# An antibody Fv against a salmonid Ras-associating domain-containing protein

The target was a Ras-associating domain-containing protein from Salmonidae, possibly a single domain of it.

Target sequence: MLAGRSSKRQLFLLPGGIERHLKIKTCSVSLDAIEELCNEIGLHRLESMDEYAIFLVTHRGQNVRPLNKREYILDIATEAEPVDSNYSLWFRRVIWTQPLKFDNELCVTMHYNQV

Starting Fv, numbered sequentially along each chain: VH: EVQLQESGPSLVKPSQTLSLTCSVTGDSVTSQAWSWIRKFPGNKLEYMGYINSRGGTYYHPSLKSRISITRDTSKNQYYLQLNSVTTEDTATYYCASNGKYVWGAGTTVTVSS VL: DIVLTQSPATLSVTPGDSVSLSCRASQSVYIELHWYQQKSHESPRLLIKYTKALASGIPSRFSGSGSGTDFTLSINSVETEDFGMYFCQQVSSEPYTFGGGTKLEIK

A model of the two together, with the target as the first chain:
């Protein structure tokens, strides 16, 4: 949709049919959205970060994938919109069999358009 | 400040369609998701469904075959339609905002011959 | 469907008492549980969202705790305006469900 855009009000779907719009910048990653949404629902970041994730939902719910914590949200949205104009980003609990690492060493070296 | 008010008939005959209106003030009906919830005699609450900001709907599975939630953006209203009602649909019906957790005052509907 | 069982059904107290209301889920809802208050002739009012996040404008004497299947709403030093019905709601799994309610009444 808006390649090169510096920010966008991006819709997120929370449990219970709740909708929230967050200001998402070019440098915003999935973890930034998780932190903001956790704070909004009253959860501390450390308590919640491995329990919740952002999911890209396309094809009317047929395709659901979790975003990596370091994926750039505007890149994901820009790539999804021409393929499915009804894509959505969901904030949902995940079941993990092992702890999720939040401080991947590659975060500092990653360019925001990683595929 | 978001306010919601239900309106519609207080008495409906069995097998007919129950139609209710929720009038929204203080916010746009397209700004968030909006729900219908009902409270049966005996204080049992049932979440019936919602219409989201894009016009998509969610319905309780037990109601899916006979419920419809719609909206009219020019009137800033959204609606409940429940077909083929029985006496078991007698309840107080509430509209509510999902994002603000604000409920209307409720309207009592009796289904009786 | 996830069943929420609230206990006790009725709790009779004197203003100033501290009380706890229980909500138990038939399966885990993690932290995705809300508490509502409904007074006679009024709309339900959100007290607590997501187990322990206090809703805007709600006095700090209200608090929530729990996780998984066992949840508690606590009221520290009940005031006269607190009498009424209390409902829990889970939003973890569709269909979203409510508990049967606890009536808090004056002794």
């Amino acid at each position: 949709m808006l390649a090169g855009r510096s920010s966008k009000r991006q819709l997120f779907l929370l449990p219970g049919g709740i909708e929230r719009h967050l200001k998402i910048k070019t440098c915003s990653v999935s973890l930034d959205a998780i932190e903001e949404l956790c704070n909004e629902i009253g959860l501390h970041r450390l308590e919640s970060m491995d329990e919740y994730a952002i999911f890209l939902v396309t094809h009317r719910g047929q395709n659901v994938r979790p975003l990596n914590k370091r994926e750039y949200i505007l890149d994901i949205a820009t790539e999804a919109e021409p393929v499915d104009s009804n894509y959505s980003l969901w904030f949902r609990r995940v079941i993990w069999t092992q702890p999720l690492k939040f401080d991947n060493e590659l975060c500092v070296t990653m360019h925001y358009n990683q595929v | 400040e978001v306010q919601l008010q239900e309106s519609g008939p207080s008495l409906v005959k069995p097998s007919q369609t129950l139609s209710l209106t929720c009038s929204v003030t203080g916010d746009s009906v397209t700004s968030q998701a909006w729900s219908w919830i009902r409270k049966f005699p005996g204080n049992k609450l049932e979440y019936m469904g919602y219409i989201n900001s894009r016009g998509g709907t969610y319905y309780h599975p037990s109601l899916k075959s006979r419920i419809s939630i719609t909206r009219d953006t020019s009137k800033n209203q959204y609606y409940l339609q429940l077909n083929s009602v029985t006496t078991e649909d007698t309840a107080t019906y509430y509209c509510a905002s999902n994002g603000k957790y604000v409920w209307g005052a409720g309207t009592t509907v009796t289904v009786s011959s | 469907d996830i069943v929420l069982t609230q206990s006790p059904a009725t709790l009779s107290v004197t203003p100033g008492d501290s009380v706890s209301l229980s909500c138990r889920a038939s399966q885990s809802v993690y932290i995705e549980l809300h508490w509502y208050q409904q007074k006679s002739h009024e709309s339900p009012r959100l007290l607590i969202k997501y187990t322990k996040a206090l809703a805007s404008g709600i006095p700090s004497r209200f608090s929530g705790s729990g996780s998984g299947t066992d949840f508690t709403l606590s009221i520290n030093s009940v005031e006269t305006e607190d009498f009424g019905m209390y409902f829990c709601q889970q939003v973890s799994s569709e269909p979203y469900t409510f508990g049967g309610g606890t009536k808090l009444e004056i002794k």

All structures and binding effects described here came from calculation, not experiment.

## The Gly17 strand and nearby Ile41

The variant with heavy-chain p.Ala33Ser left predicted binding about unchanged. In CDR-H1, Ala33 had only grazed target Gly17 and Glu19. Serine added a hydrogen bond to the Gly17 backbone, and heavy-chain Asn98 settled against the same glycine. A new hydrogen bond often just replaces one to water, which may explain the lack of gain. The starting Fv remained the working design.

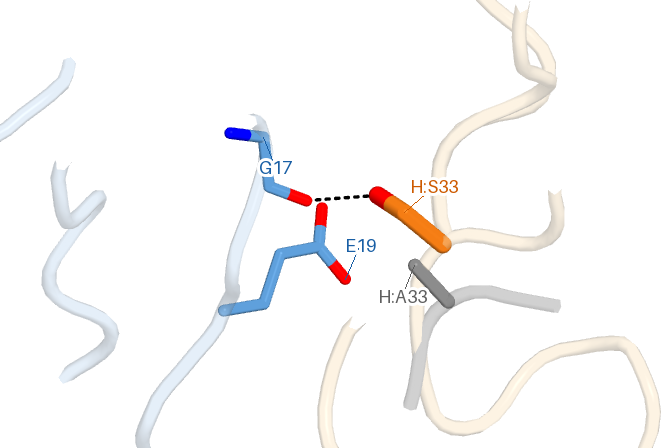
Heavy-chain p.Ala33Ser beside target Gly17 and Glu19, with the old side chain in gray, the new one in orange and target residues in blue. The close-ups each come from a single predicted structure, whose polar contacts are dashed; a bond that most other predictions lack is treated as absent in the text.

Light-chain p.Tyr50Phe was predicted to bind better. This CDR-L2 tyrosine had hydrogen-bonded to the backbone of target Pro15 and rested on Ile41, a helix residue. Phenylalanine gave up that bond but lay against both Ile18 and Ile41 of the target, while heavy-chain Asn98 gained a hydrogen bond to the target Gly16 backbone. A wholly nonpolar ring seemed to suit the two isoleucines better, and this variant became the working design.

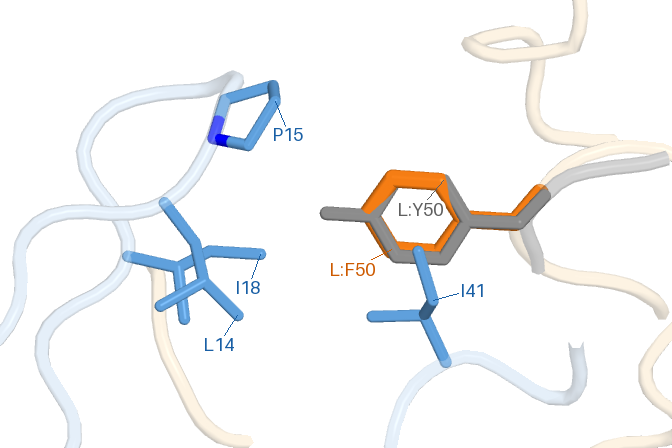
Light-chain p.Tyr50Phe among target Leu14, Pro15, Ile18 and Ile41.

With heavy-chain p.Tyr101Leu, predicted binding was reduced. Tyr101 in CDR-H3 had covered target Ile18, whereas leucine made no lasting contact with the target. Light-chain Tyr96 also lost a hydrogen bond to the target Gly17 backbone. Leucine was probably too short to stand in for the ring, despite being hydrophobic, and Tyr101 stayed.

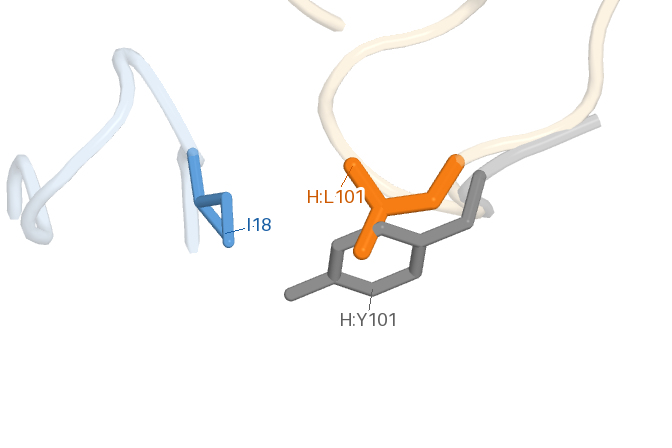
Heavy-chain p.Tyr101Leu near target Ile18.

Heavy-chain p.Ser31Val came out about level in the prediction. The CDR-H1 serine had brushed target Glu19, and valine did no more than brush Glu19 and His21. The position appeared too peripheral for a small hydrophobic group to bury useful surface, and the mutation was not kept.

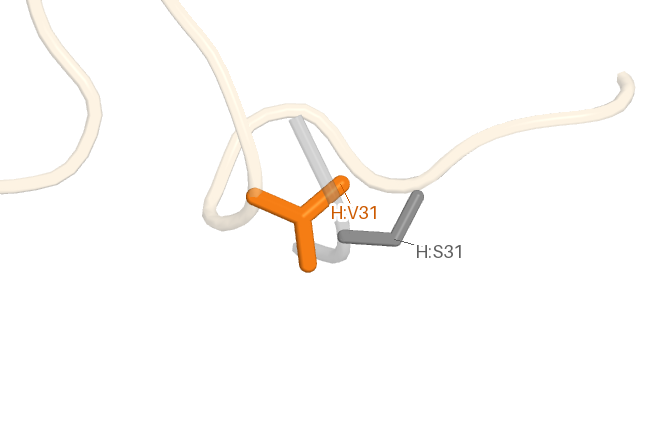
Heavy-chain p.Ser31Val, with no target residue close enough to be drawn.

Predicted binding was also essentially unchanged by light-chain p.Tyr96Leu. The CDR-L3 tyrosine had leaned on target Gly16 and hydrogen-bonded to the Gly17 backbone. Leucine preserved only the packing, which suggested that the hydroxyl was dispensable as long as Gly16 stayed covered. The working design retained Tyr96.

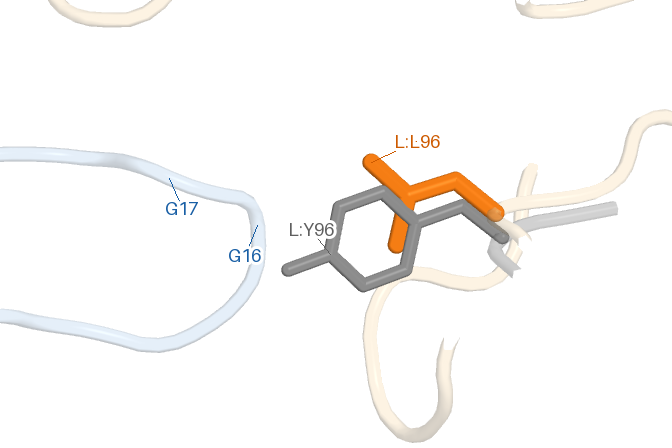
Light-chain p.Tyr96Leu beside target Gly16 and Gly17.

Heavy-chain p.Ala33Ser, now tested alongside light-chain Phe50, was neither favored nor disfavored by the calculation. Serine again replaced a glancing contact with a hydrogen bond to the target Gly17 backbone, but heavy-chain Asn98 lost its bond to Gly16. The two changes may have offset each other, and alanine was kept.

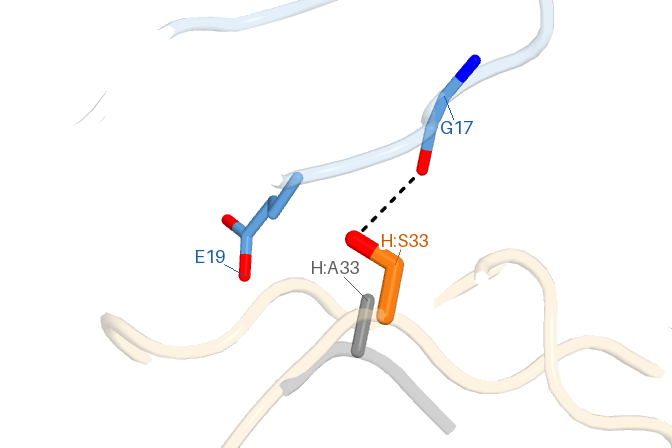
Heavy-chain p.Ala33Ser next to target Gly17 and Glu19.

## CDR-H2 and the light-chain loops L2 and L3

The variant combining heavy-chain p.Arg54Lys / light-chain p.Phe50Tyr was predicted to bind worse. Arg54 in CDR-H2 had hydrogen-bonded to the backbone of target Tyr87, while the shorter lysine only skimmed Leu11 and Tyr87. The restored light-chain tyrosine recovered its bond to target Pro15 and lost the packing on Ile18. That reversal undid an earlier gain and could have explained the result alone, so the cost of lysine remained uncertain. Neither mutation was kept.

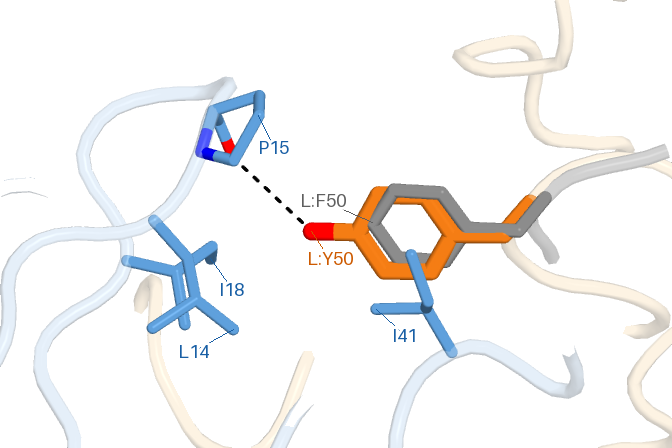
Light-chain p.Phe50Tyr with target Leu14, Pro15, Ile18 and Ile41.

Heavy-chain p.Asn52Arg / light-chain p.Tyr96Phe came out ahead in the prediction. Arginine in CDR-H2, like the asparagine before it, made only marginal contact with target Glu19. Light-chain Phe96 stayed on target Gly16 without the tyrosine's bond to Gly17. Elsewhere in the heavy chain, Ala33 came to rest on target Glu19 and Arg54 on Leu11, while Asn98 lost its bond to Gly16.

A positive charge near the glutamate, or closer seating of the heavy chain, may have helped, but neither mutation could be credited separately. Both entered the working design.

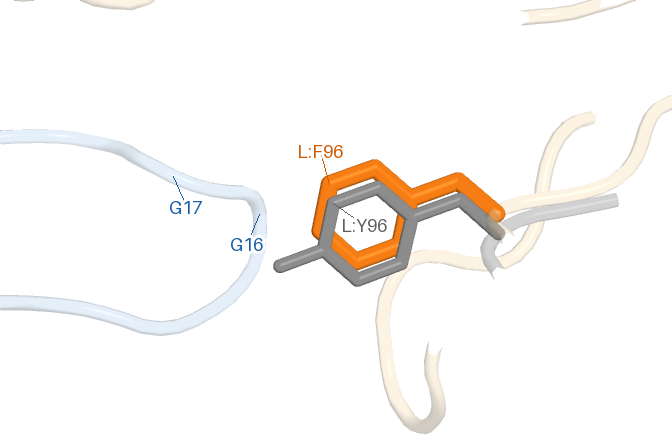
Light-chain p.Tyr96Phe against target Gly16 and Gly17.

The calculation favored light-chain p.Ala53Val. In CDR-L2, alanine had scarcely reached target Ile41 and Gly42, and valine packed directly on Ile41. Its two extra methyl groups plausibly extended the nonpolar patch begun by light-chain Phe50. The gain came even though light-chain framework Lys49 again sat near the like-charged target Arg20, as it had at the start. Val53 was carried forward.

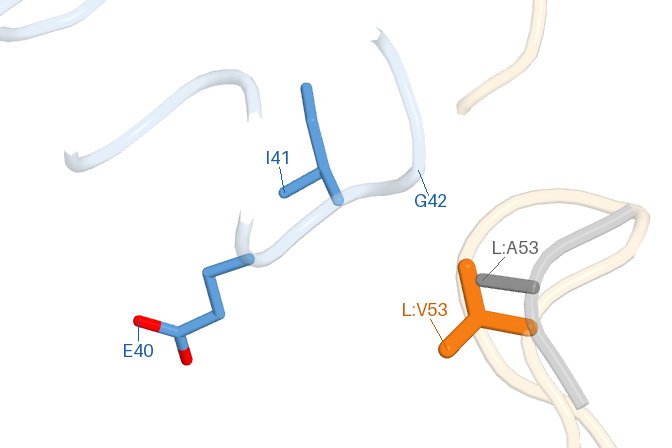
Light-chain p.Ala53Val beside target Glu40, Ile41 and Gly42.

Heavy-chain p.Ser53Arg came out behind in the prediction. This CDR-H2 serine had hydrogen-bonded to target Glu19 through both backbone and side chain. Arginine kept the backbone bond, spread over Leu11, Glu19 and His21, and hydrogen-bonded to His21. However, the side-chain bond to Glu19 disappeared, and heavy-chain Arg54 came off target Leu11. The broader contact apparently did not repay these losses, and a third arginine between heavy-chain Arg52 and Arg54 may have added repulsion. Serine stayed.

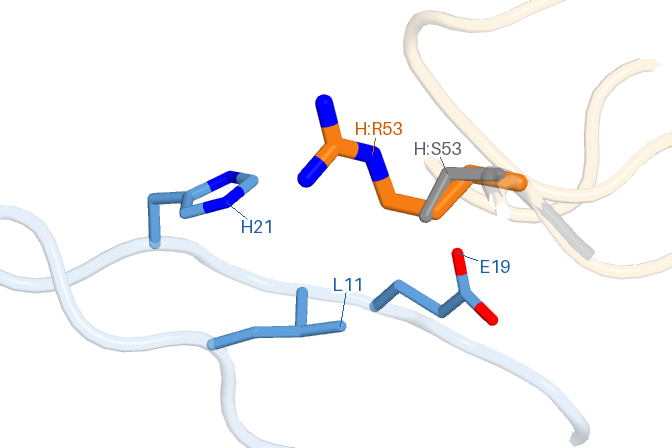
Heavy-chain p.Ser53Arg with target Leu11, Glu19 and His21.

Heavy-chain p.Tyr58Ile made little difference to predicted binding. The CDR-H2 tyrosine had no persistent target contact, and isoleucine only grazed target Gln114, while light-chain Glu94 gained packing on target Asn113. These contacts with an outlying loop seemed to count for little, and the working design did not change.

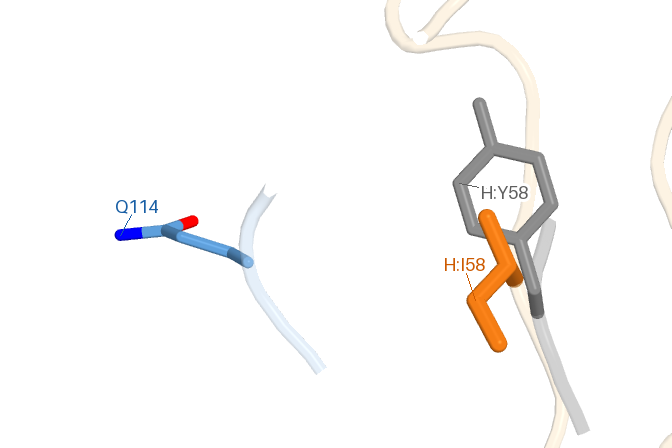
Heavy-chain p.Tyr58Ile near target Gln114.

## CDR-L1 and the surrounding loops

Light-chain p.Glu32Asn was disfavored by the calculation. Glu32 in CDR-L1 had lain against target Pro15 and hydrogen-bonded to target Tyr52. The shorter, neutral asparagine lost the bond and hardly reached the proline. Light-chain Tyr30 also exchanged its packing on target Glu51 for a hydrogen bond. Glutamate probably offered both the reach and the strong acceptor that this site needed, and it was retained.

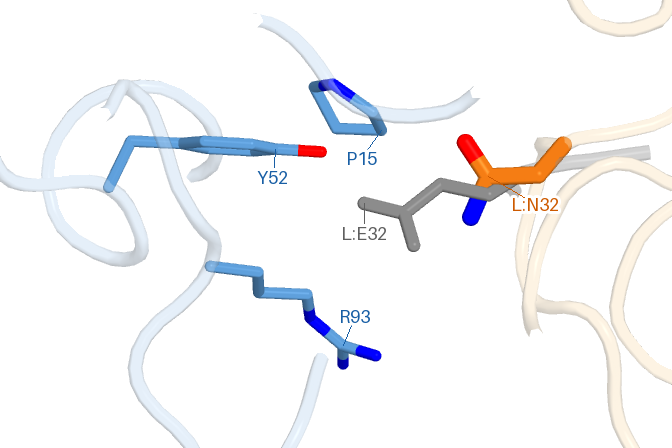
Light-chain p.Glu32Asn with target Pro15, Tyr52 and Arg93.

For light-chain p.Val29Ile, predicted binding stayed about the same. The CDR-L1 valine had no stable target contact, and isoleucine just brushed target Arg93. Light-chain Val91 gained a backbone-to-backbone hydrogen bond with target Gly16, and light-chain Glu94 packed on target Asn113. The contacts did not show why these additions brought no benefit, and the mutation was set aside.

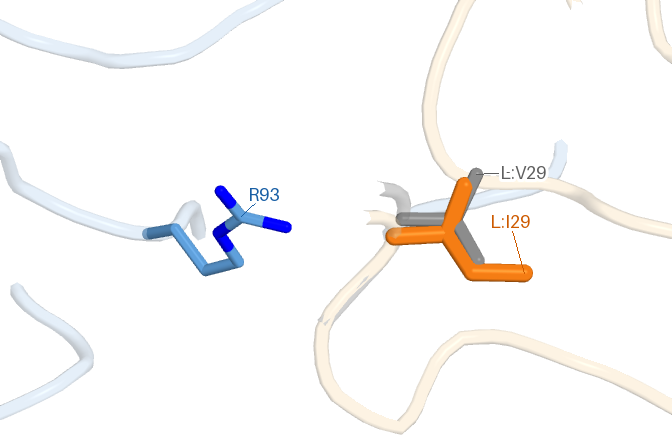
Light-chain p.Val29Ile near target Arg93.

Light-chain p.Phe50Tyr / p.Val53Ala reduced predicted binding. Tyrosine again traded packing on target Ile18 for a bond to the Pro15 backbone, and alanine lost hold of Ile41. New contacts appeared elsewhere: heavy-chain Arg52 hydrogen-bonded to the target Gln114 backbone, light-chain Ser92 hydrogen-bonded to target Arg93, and light-chain Glu94 packed on target Asn113. These apparently could not replace the nonpolar packing, consistent with the separate gains from Phe50 and Val53. Both stayed in the working design.

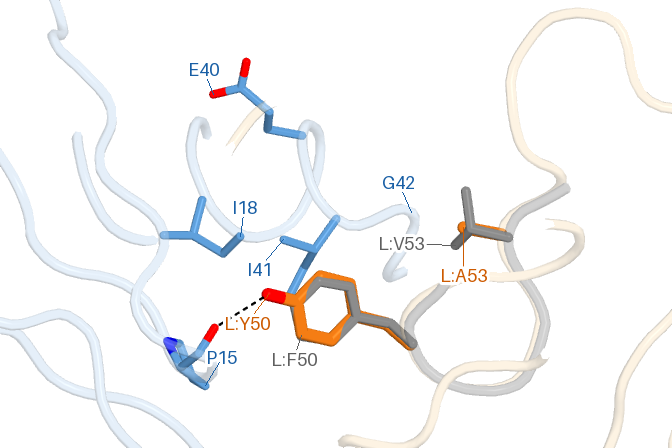
Light-chain p.Phe50Tyr / p.Val53Ala with target Pro15, Ile18, Glu40, Ile41 and Gly42.

The variant with heavy-chain p.Ser31Tyr / light-chain p.Ile31Trp was predicted to bind far worse. The heavy-chain tyrosine only skimmed target Glu19 and His21, little more than serine had done. Light-chain Ile31 in CDR-L1 had fitted against target Ile41 and Leu43, but tryptophan kept only Leu43. Its neighbor, light-chain Tyr30, left target Glu51 and Tyr52 and met Ile95, and heavy-chain Arg54 lost target Leu11.

The bulky indole may have forced CDR-L1 out of position, although neither mutation was tested alone. Both were dropped.

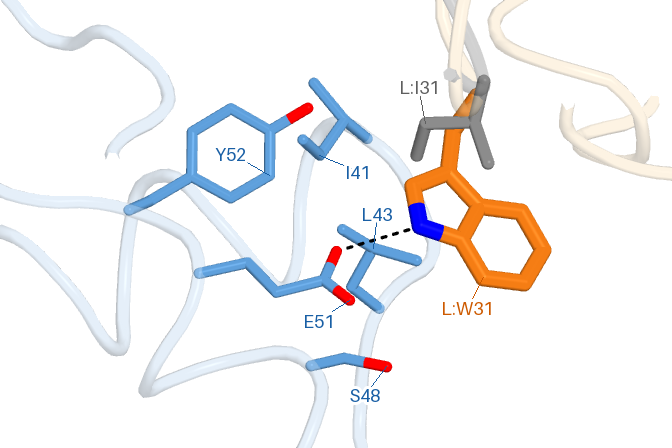
Light-chain p.Ile31Trp among target Ile41, Leu43, Ser48, Glu51 and Tyr52.

Heavy-chain p.Ser31Met came out roughly even in the prediction. Serine had been in faint contact with target His21, and methionine touched Glu19 and His21 just as lightly. As with valine, a hydrophobic side chain seemed to find little to bury here, so serine remained.

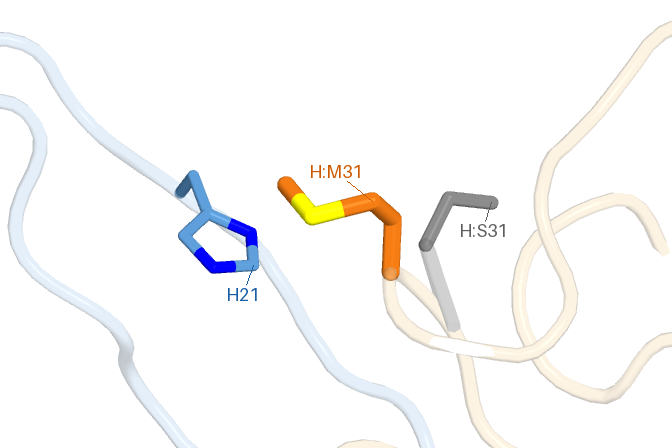
Heavy-chain p.Ser31Met near target His21.

With light-chain p.Tyr30Gly / p.Val91Leu, predicted binding was about unchanged. Tyr30 had covered target Glu51, Tyr52 and Arg93, and glycine kept only a trace of the Arg93 contact. In CDR-L3, Val91 had packed on target Pro15 and Gly16. Leucine lost Pro15, kept Gly16 and added a backbone-to-backbone hydrogen bond with it, while light-chain Phe96 gained packing on target Gly17. Either these gains offset the missing ring, or Tyr30 mattered less than its contacts implied. The pair was not adopted.

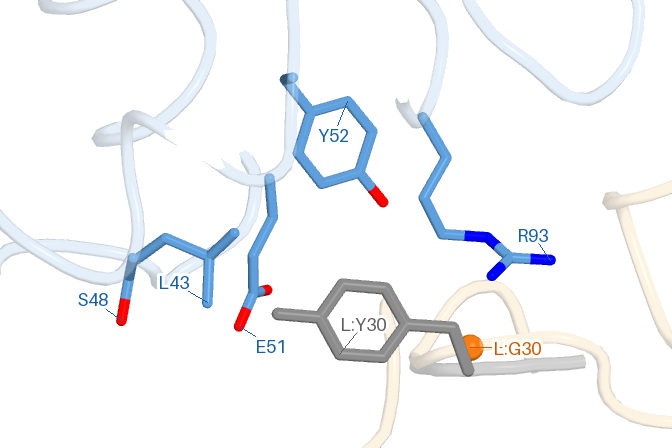
Light-chain p.Tyr30Gly with target Leu43, Ser48, Glu51, Tyr52 and Arg93.

## The interface as a whole

The best design carried heavy-chain p.Asn52Arg and light-chain p.Tyr50Phe / p.Ala53Val / p.Tyr96Phe. It was predicted to bind far better than the starting Fv, and its interface was modelled with confidence.

Final sequence: VH: EVQLQESGPSLVKPSQTLSLTCSVTGDSVTSQAWSWIRKFPGNKLEYMGYIRSRGGTYYHPSLKSRISITRDTSKNQYYLQLNSVTTEDTATYYCASNGKYVWGAGTTVTVSS VL: DIVLTQSPATLSVTPGDSVSLSCRASQSVYIELHWYQQKSHESPRLLIKFTKVLASGIPSRFSGSGSGTDFTLSINSVETEDFGMYFCQQVSSEPFTFGGGTKLEIK

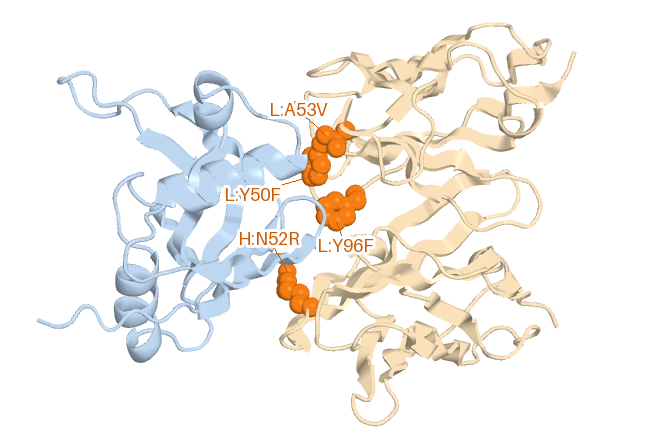
The whole final complex, with the target in pale blue, the binder in pale orange and side chains that differ from the start as orange spheres.

The predictions favored nonpolar cover over target Ile18, Ile41 and Leu43. That meant a ring without a hydroxyl at light-chain 50, branched aliphatic side chains at light-chain 31 and 53, and a long aromatic at heavy-chain 101. Over target Pro15 and Gly16, light-chain Val91 and Phe96 supplied packing, and position 96 needed no hydroxyl.

The favored polar contacts depended on side chains of the appropriate length: a small hydroxyl at heavy-chain 53 for target Glu19, and glutamate at light-chain 32 for target Tyr52. Heavy-chain Asn98, Gly99 and Arg54 also hydrogen-bonded to target Gly17, Arg20 and Tyr87, respectively, though their individual worth was not established. Heavy-chain Arg52 was favored only as tested, together with light-chain Phe96.

The predictions argued against shortening heavy-chain 101 or light-chain 32, putting arginine at heavy-chain 53, and pairing large aromatics at position 31 of both chains. Single mutations at heavy-chain 31, 33 and 58 and light-chain 29 offered no clear gain. Overall, the calculation favored close packing on the target's isoleucines, with the bonds to Glu19 and Tyr52 intact, over simply adding contacts.